The target was a segment of the human histone acetyltransferase KAT6B, with the sequence: GSHMDPIPICSFCLGTKESNREKKPEELLSCADCGSSGHPSCLKFCPELTTNVKALRWQCIECKTCSACRVQGRNADNMLFCDSCDRGFHMECCDPPLSRMPKGMWICQVCRPKKK

The starting binder was a nanobody of 123 residues: QVQLVESGGGLVQAGGSLRLSCAASGRTSDIQRMGWFRQAPGKERESVAAIEWSDGDTHYADSVKGRFTISRDNSKNTVYLQMNSLKPEDTAVYYCAATAPSERSPYGLDIYWGQGTQVTVSS

Backbone model:
Amino acid sequence: GSHMDPIPICSFCLGTKESNREKKPEELLSCADCGSSGHPSCLKFCPELTTNVKALRWQCIECKTCSACRVQGRNADNMLFCDSCDRGFHMECCDPPLSRMPKGMWICQVCRPKKK
Amino acid sequence: QVQLVESGGGLVQAGGSLRLSCAASGRTSDIQRMGWFRQAPGKERESVAAIEWSDGDTHYADSVKGRFTISRDNSKNTVYLQMNSLKPEDTAVYYCAATAPSERSPYGLDIYWGQGTQVTVSS
């Protein structure tokens, strides 16, 4: 259909919520657009990131749109992914705009503490 | 793009054995895991067994442990499911699955499915 139901199988390990790569139960995260799913452990998401993603309309890497301009655009390779919430932003859509990819961890403008 | 073709299904009496094969073709160098699922009429598709392509680590559903064995032949890009001590409850369409890069981009993974092969276990 036009909106894909969550696929109850991890795209990384072929496991279900009953069995991840460590043969332990683990709930799946599912893309809101295409239904593609993955265990947080397969996605390499730490517990904090997992918690934050569960509170959002999460999109997989294939469906991810920029949280500022709301499109993938032709510059998908210039998209950053927040280490706190997995939102995507084009470098030019960051606040302030970035001209170079950050080294290491990057936290988006939505997740940064409010300035005083 | 990955294509999967199953073979080896059929009719067998309870207690018997069958060996399923699944040959992968296309862009097979990037396959990460292969496995078998099954779906009986009116039921949801369920996991049966899986094998990690890089190191051969295996996983089995509890209902098939000790009876089924998944194996691989790297040179033929083929996975096998040896099914022993078959029960009427094993009756289903068996599907081969593989995880490999998405057709939408090289950055994500997707699940590729075979067409399925019928296994019928008579009492």
């Amino acid at each position: 259909g036009s909106h894909m139901d969550p696929i109850p199988i991890c795209s990384f390990c072929l496991g279900t919520k009953e069995s991840n790569r460590e043969k332990k139960p683990e709930e799946l995260l599912s893309c809101a657009d295409c239904g593609s799913s993955g265990h947080p452990s397969c996605l390499k998401f730490c517990p904090e990131l997992t918690t934050n993603v569960k509170a959002l309309r999460w999109q997989c890497i294939e469906c991810k749109t920029c949280s500022a301009c709301r499109v993938q655009g032709r510059n998908a390779d210039n998209m950053l992914f927040c280490d706190s919430c997995d939102r995507g932003f084009h470098m030019e859509c960051c606040d302030p705009p970035l001209s170079r990819m950050p080294k290491g961890m990057w936290i988006c403008q939505v997740c940064r503490p409010k300035k005083k | 793009q990955v294509q999967l073709v199953e073979s080896g299904g059929g009719l067998v009496q309870a207690g018997g054995s069958l060996r399923l094969s699944c040959a992968a073709s296309g862009r097979t160098s990037d396959i990460q895991r292969m496995g078998w699922f099954r779906q009986a009429p009116g039921k949801e598709r369920e996991s049966v067994a899986a094998i990690e392509w890089s190191d051969g680590d295996t996983h089995y559903a509890d209902s098939v442990k000790g009876r089924f064995t998944i194996s691989r032949d790297n040179s033929k890009n083929t996975v096998y499911l040896q099914m022993n001590s078959l029960k009427p409850e094993d009756t289903a369409v068996y599907y081969c699955a593989a995880t490999a890069p998405s057709e939408r981009s090289p950055y994500g993974l997707d699940i590729y499915w075979g067409q399925g092969t019928q296994v019928t276990v008579s009492s």

The site consisted mostly of target loops: I9 to L14, a polar stretch including R21 and K23, and the pair I61 and E62. Strand residues S36 and F81 and helix residue L43 lay alongside. The nanobody covered the first loop with R33 of CDR1, framework residues F37 and W113, and part of CDR3. Its CDR2 faced target R21 and K23, while the middle of CDR3 reached target E62. Numbering is sequential along each chain, and all edits were made in the binder. Every structure and effect reported here was computed by a predictive model, not measured.

The first trial combined T58I in CDR2 with G108F in CDR3 and was predicted to weaken binding greatly. Binder I58 kept the backbone hydrogen bond to target K23, which needs no particular side chain. The new phenylalanine lay against target I61 and E62, but the backbone bonds from binder positions 105 and 108 to E62 disappeared, as did the hold of binder T99 on target F12. Replacing a flexible glycine may have displaced CDR3.

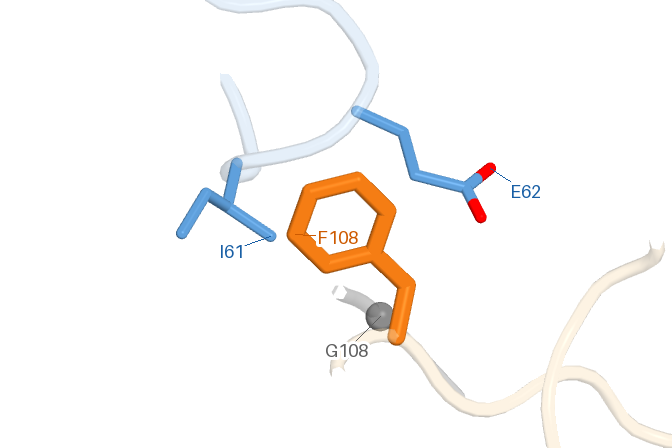
G108F beside target I61 and E62, with the old side chain gray, the new one orange and target residues blue, as in every close-up. These views use one predicted model apiece and draw its polar contacts as dashes; the description keeps to bonds found in a majority of the models.

R33I, S105T and I111R together came out far behind the starting design in the prediction. The model could not place this variant with confidence, so only the earlier contacts offered clues. Binder R33 had bonded to the backbone of target C13, S105 to target E62, and I111 had rested on target I9, S11 and L14. A charged arginine probably suited that largely nonpolar patch poorly.

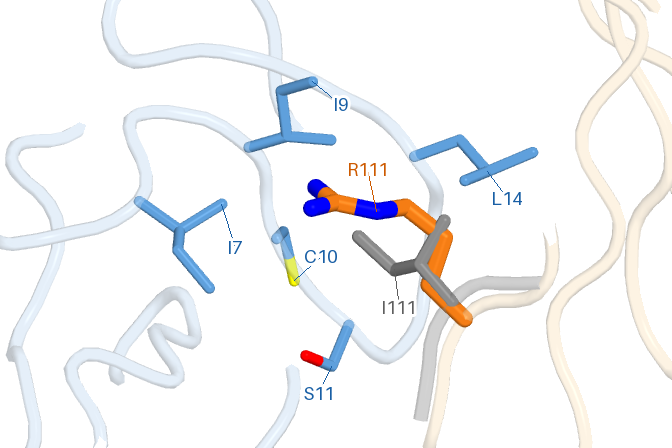
I111R laid onto the earlier design's pose, with target I7, I9, C10, S11 and L14.

A large loss of binding was predicted for the CDR3 edits T99Y and S102H. No reliable pose emerged. Binder T99 had fitted against target S11, F12 and L14 while bonding to the F12 backbone, and binder S102 had touched target E62. Rings may have been too bulky for either or both of these places.

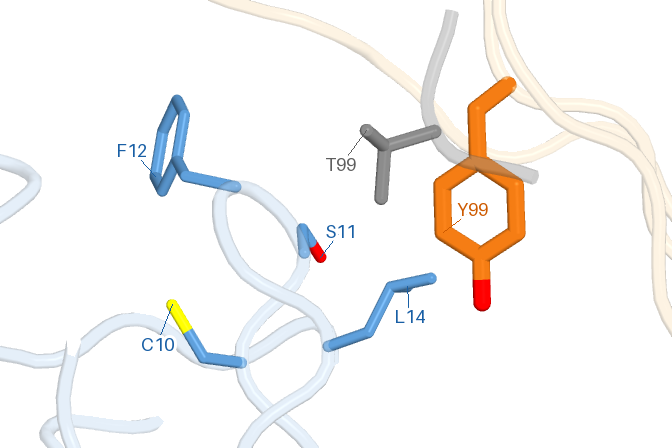
T99Y with target C10, S11, F12 and L14.

With G35I, H59D and S105N, the design fell far behind in the prediction. Its placement was uncertain. Binder G35 had only grazed target L14, H59 had leaned on target K23, and S105 had bonded to target E62. An aspartate near a lysine looks favorable on charge alone, but any such benefit did not rescue this combination.

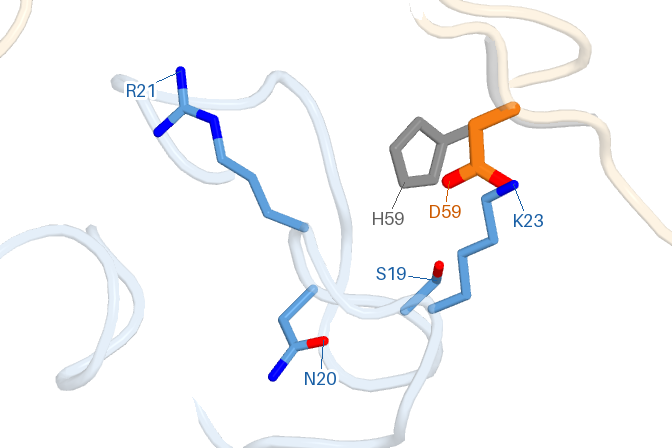
H59D laid onto the earlier design's pose, with target S19, N20, R21 and K23.

The adjacent CDR3 edits L109A and D110R were predicted to strengthen binding and became the running best. The smaller alanine touched target S11 as well as F12, whereas R110, like the aspartate before it, hardly met S11. Binder S105 and G108 gave up their bonds to target E62, while binder R104 bonded to the backbone of target I61 and K64 and reached target Q72. The gain may therefore have come from a resettling of the loop, which either edit could have caused.

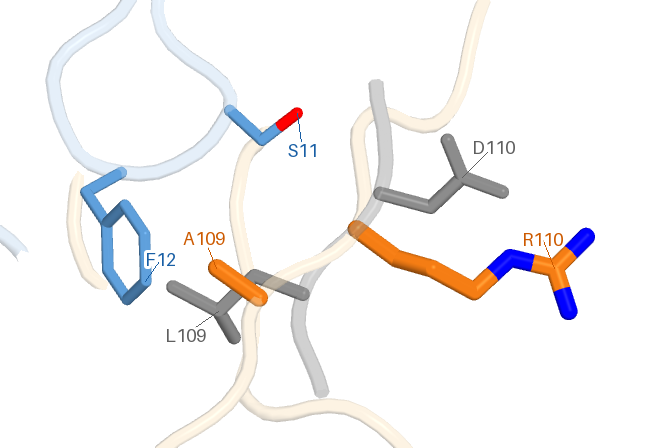
L109A and D110R with target S11 and F12.

D57N, R104L and G108I were predicted to weaken binding severely relative to this new running best. The variant had no dependable pose. The edits removed the charge with which binder D57 paired with target K23, took away the R104 side chain near target I61 and K64, and put a branched residue in place of a glycine. Any of these could have mattered.

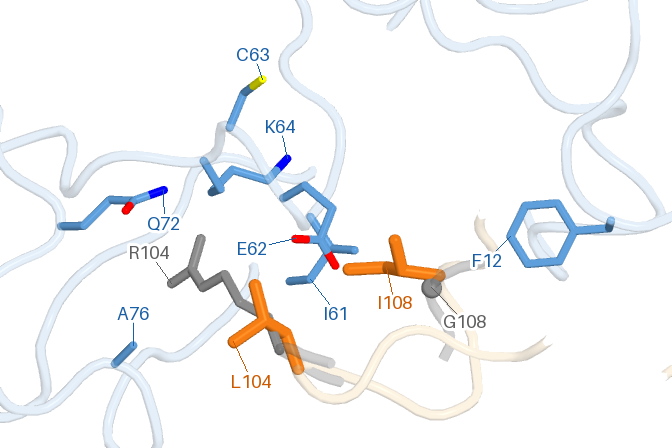
R104L and G108I laid onto the earlier design's pose, with target F12, I61, E62, C63, K64, Q72 and A76.

The prediction placed R33V, S102N and R110L behind the running best. Valine lay against target C13 and L14 but lost the arginine's bond to the C13 backbone. Binder N102 preserved the serine's hydrogen bond to target E62, and L110 also reached E62. Binder R104, however, let go of target E62, K64 and Q72, and the new nonpolar contacts apparently did not make up for the losses.

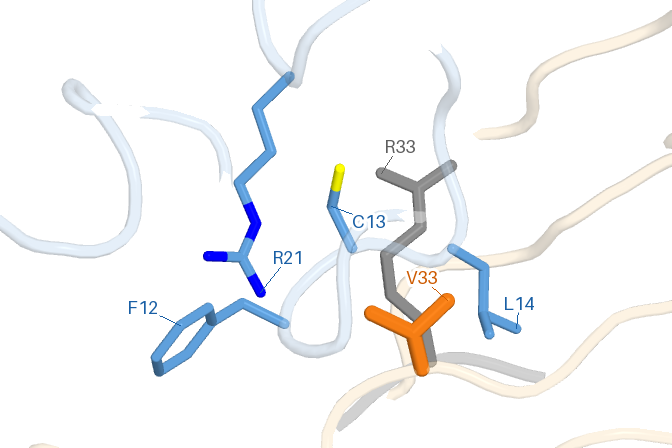
R33V with target F12, C13, L14 and R21.

S102T and S105Y left predicted binding essentially unchanged and were not adopted. Threonine retained a hydroxyl and the bond to target E62. Tyrosine lost the serine's contact with target I61 and found no stable partner. Binder R104 exchanged its backbone bonds and its contact with target Q72 for packing against target I61, suggesting that those interactions were replaceable.

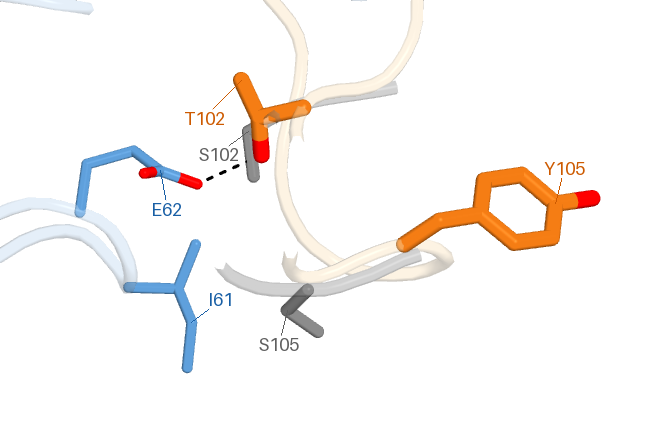
S102T and S105Y with target I61 and E62.

The CDR3 edits A97L, Y107F and I111V came out far behind in the prediction. Binder L97 still met target L14, and F107 only brushed the surface. The shortened V111 kept target S11 but no longer reached I9 or L14. Binder F37 also lost L14, although binder S47 and A50 picked it up, and packing on target E62 diminished. These seemingly conservative edits probably disturbed a close fit around the target's leucine.

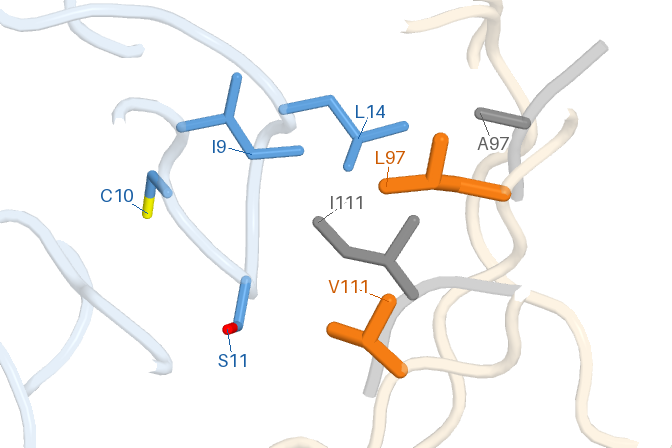
I111V and A97L with target I9, C10, S11 and L14.

Predicted binding dropped sharply with R33N and S102K. The model found no convincing arrangement. Asparagine may have been too short to replace binder R33 against target C13. Lysine offered a charge complementary to target E62, but its long chain may not have fitted where a small serine had bonded.

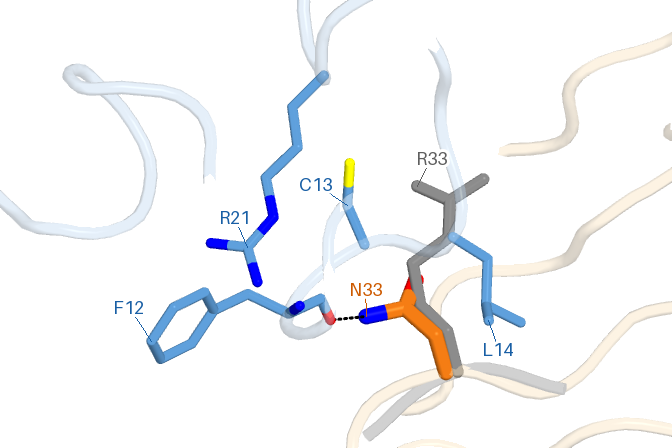
R33N with target F12, C13, L14 and R21.

Q32I, S102T and Y107R came out ahead in the prediction and were carried forward. In CDR1, isoleucine rested on target F12, which glutamine had scarcely touched. Binder T102 maintained the bond to target E62. Position 107, previously almost out of contact, now laid an arginine against target F81 and formed a salt bridge with target D86. Arginine suits such a spot because it can both lie along an aromatic ring and pair with an acid, although its share of the gain was not isolated.

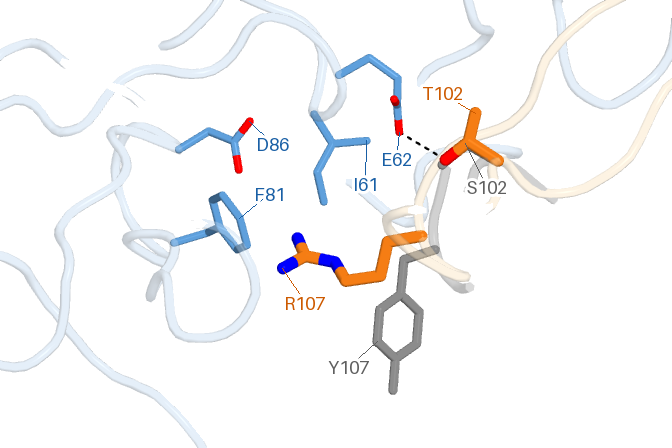
S102T and Y107R with target I61, E62, F81 and D86.

E52D, T99G and P101Y came out level with the running best in the prediction, so it stayed as it was. In CDR2, the shorter acid preserved the salt bridge to target R21. Glycine gave up the threonine's packing and its bond to the target F12 backbone, while binder Y101 reached F12 from a previously unengaged position. The added ring may have offset the loss, or T99 may have been less important than its contacts implied.

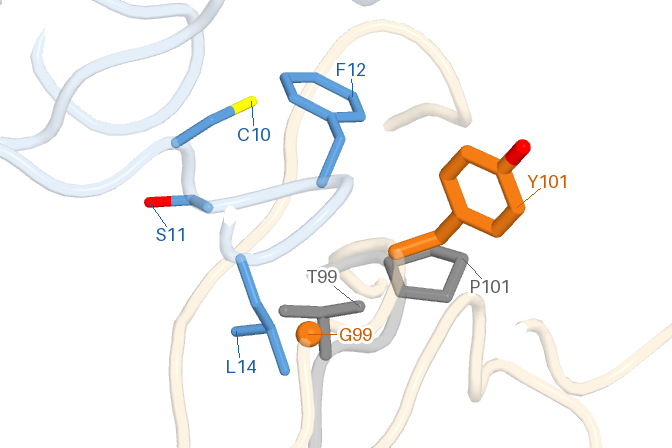
T99G and P101Y with target C10, S11, F12 and L14.

Stronger binding was predicted for R33Y with P106G, and this variant became the running best. Binder R33 had bonded to the target C13 backbone but held its positive charge close to target R21. Tyrosine traded that bond for packing across target C13, L14 and R21, plausibly relieving the repulsion. Binder G106 made only glancing contact with target F12 but may have relaxed CDR3. Binder H59 moved from target S19 to R21 and E103 met target I61, while R104 and S105 lost some packing.

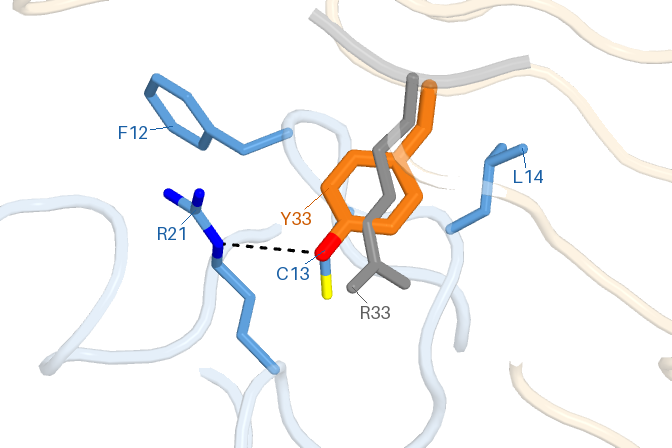
R33Y with target F12, C13, L14 and R21.

Y33I, E52W and G108F were predicted to weaken binding. Isoleucine kept target C13 and L14 but fell short of R21. Tryptophan touched target C13 and R21 at the expense of the salt bridge, and binder D57 and H59 both lost target K23. Binder F108 spread across target F12, S36, L43, C60 and I61, yet this broad new contact seemingly could not compensate for the loosening of CDR2.

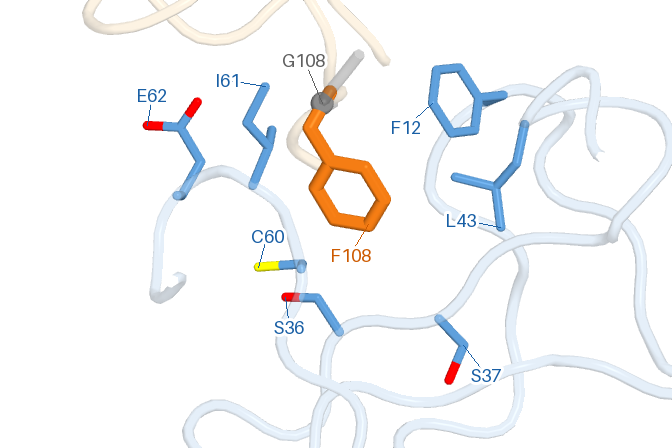
G108F with target F12, S36, S37, L43, C60, I61 and E62.

D57W and R107L finished far behind the running best in the prediction. Tryptophan lay against target K23 but could not replace the aspartate's charge pairing. Binder R107, which by then rested on target I61 and F81 without the D86 bridge, gave way to a leucine that reached only I61. Binder S105 regained target I61 and E62, but the loss of charge at either edited position may have outweighed this.

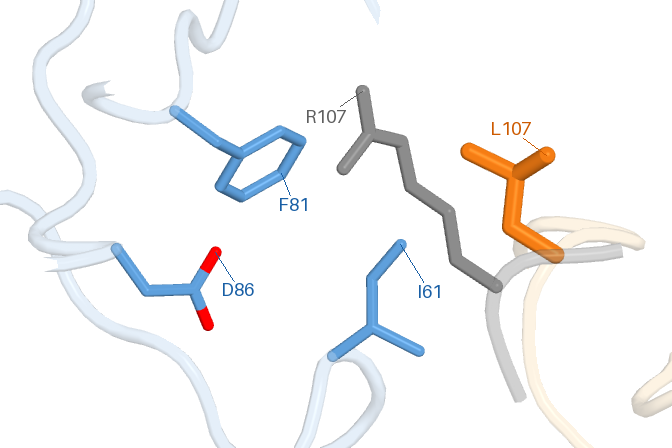
R107L with target I61, F81 and D86.

The model predicted weaker binding for Y33R, M34E and G106S. The restored arginine recovered its bond to the target C13 backbone, along with its uncomfortable proximity to target R21. Binder E34 and S106 made little or no contact. Binder H59 lost target R21 and K23, and E103 lost target I61, although binder R107 again bridged to target D86. The result was consistent with a preference for tyrosine at 33, glycine at 106, or both.

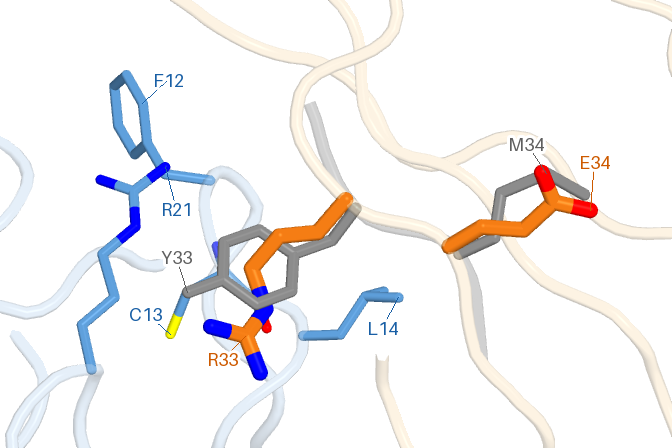
Y33R and M34E with target F12, C13, L14 and R21.

I32Y and T99D were predicted to weaken binding greatly. No trustworthy pose was obtained. Binder I32 had by then been only skimming target F12, whereas T99 sat closely against target S11, F12 and L14. Burying an acid there would probably be costly, though the larger ring at 32 could also have interfered.

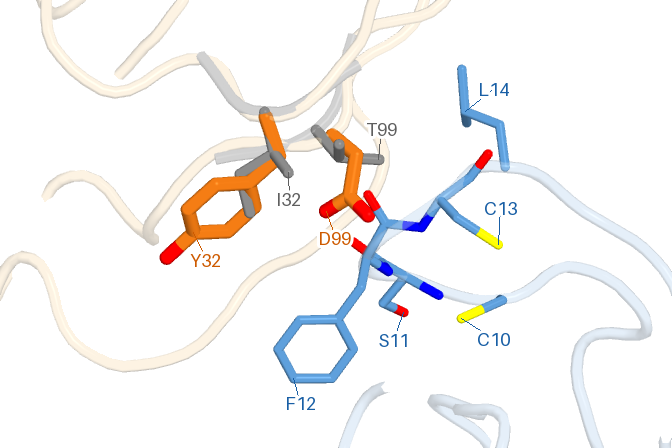
T99D and I32Y laid onto the earlier design's pose, with target C10, S11, F12, C13 and L14.

The best design overall was the one from the thirteenth trial, which carried Q32I, R33Y, S102T, P106G, Y107R, L109A and D110R. It came out far ahead of the start in the prediction, with a confidently modelled interface. Its sequence was: QVQLVESGGGLVQAGGSLRLSCAASGRTSDIIYMGWFRQAPGKERESVAAIEWSDGDTHYADSVKGRFTISRDNSKNTVYLQMNSLKPEDTAVYYCAATAPTERSGRGARIYWGQGTQVTVSS

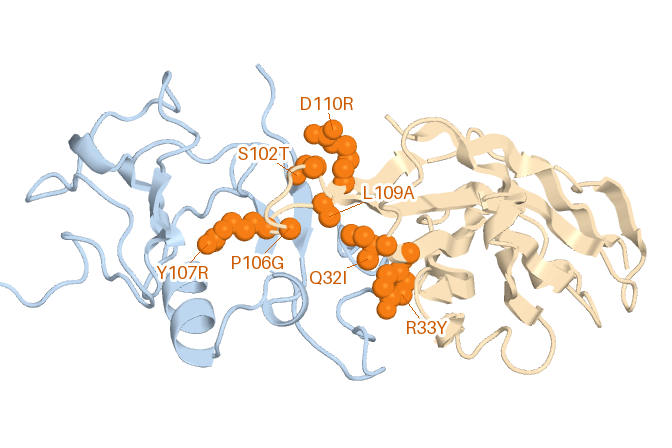
The final complex, with the target pale blue, the binder pale orange and the side chains that differ from the start as orange spheres.

Because edits always came in groups, the lessons for single positions remain inferences. The predictions favored a close, mostly nonpolar cover over target I9 to L14, supplied by binder F37, A97, T99, A109, I111 and W113. Position 99 accepted threonine, or glycine alongside Y101, while variants with tyrosine or aspartate there fell far behind. At binder 33, they favored an uncharged aromatic residue spanning target C13, L14 and R21. They also favored acids at binder 52 and 57 opposite target R21 and K23, supported by binder H59, a small hydrogen-bonding residue at 102 for target E62, and arginine at 107 against target I61 and F81. The changes they suggested avoiding were bulk at binder 102 or 108, shortening or charging I111, and exchanging the CDR2 salt bridges for hydrophobic contact.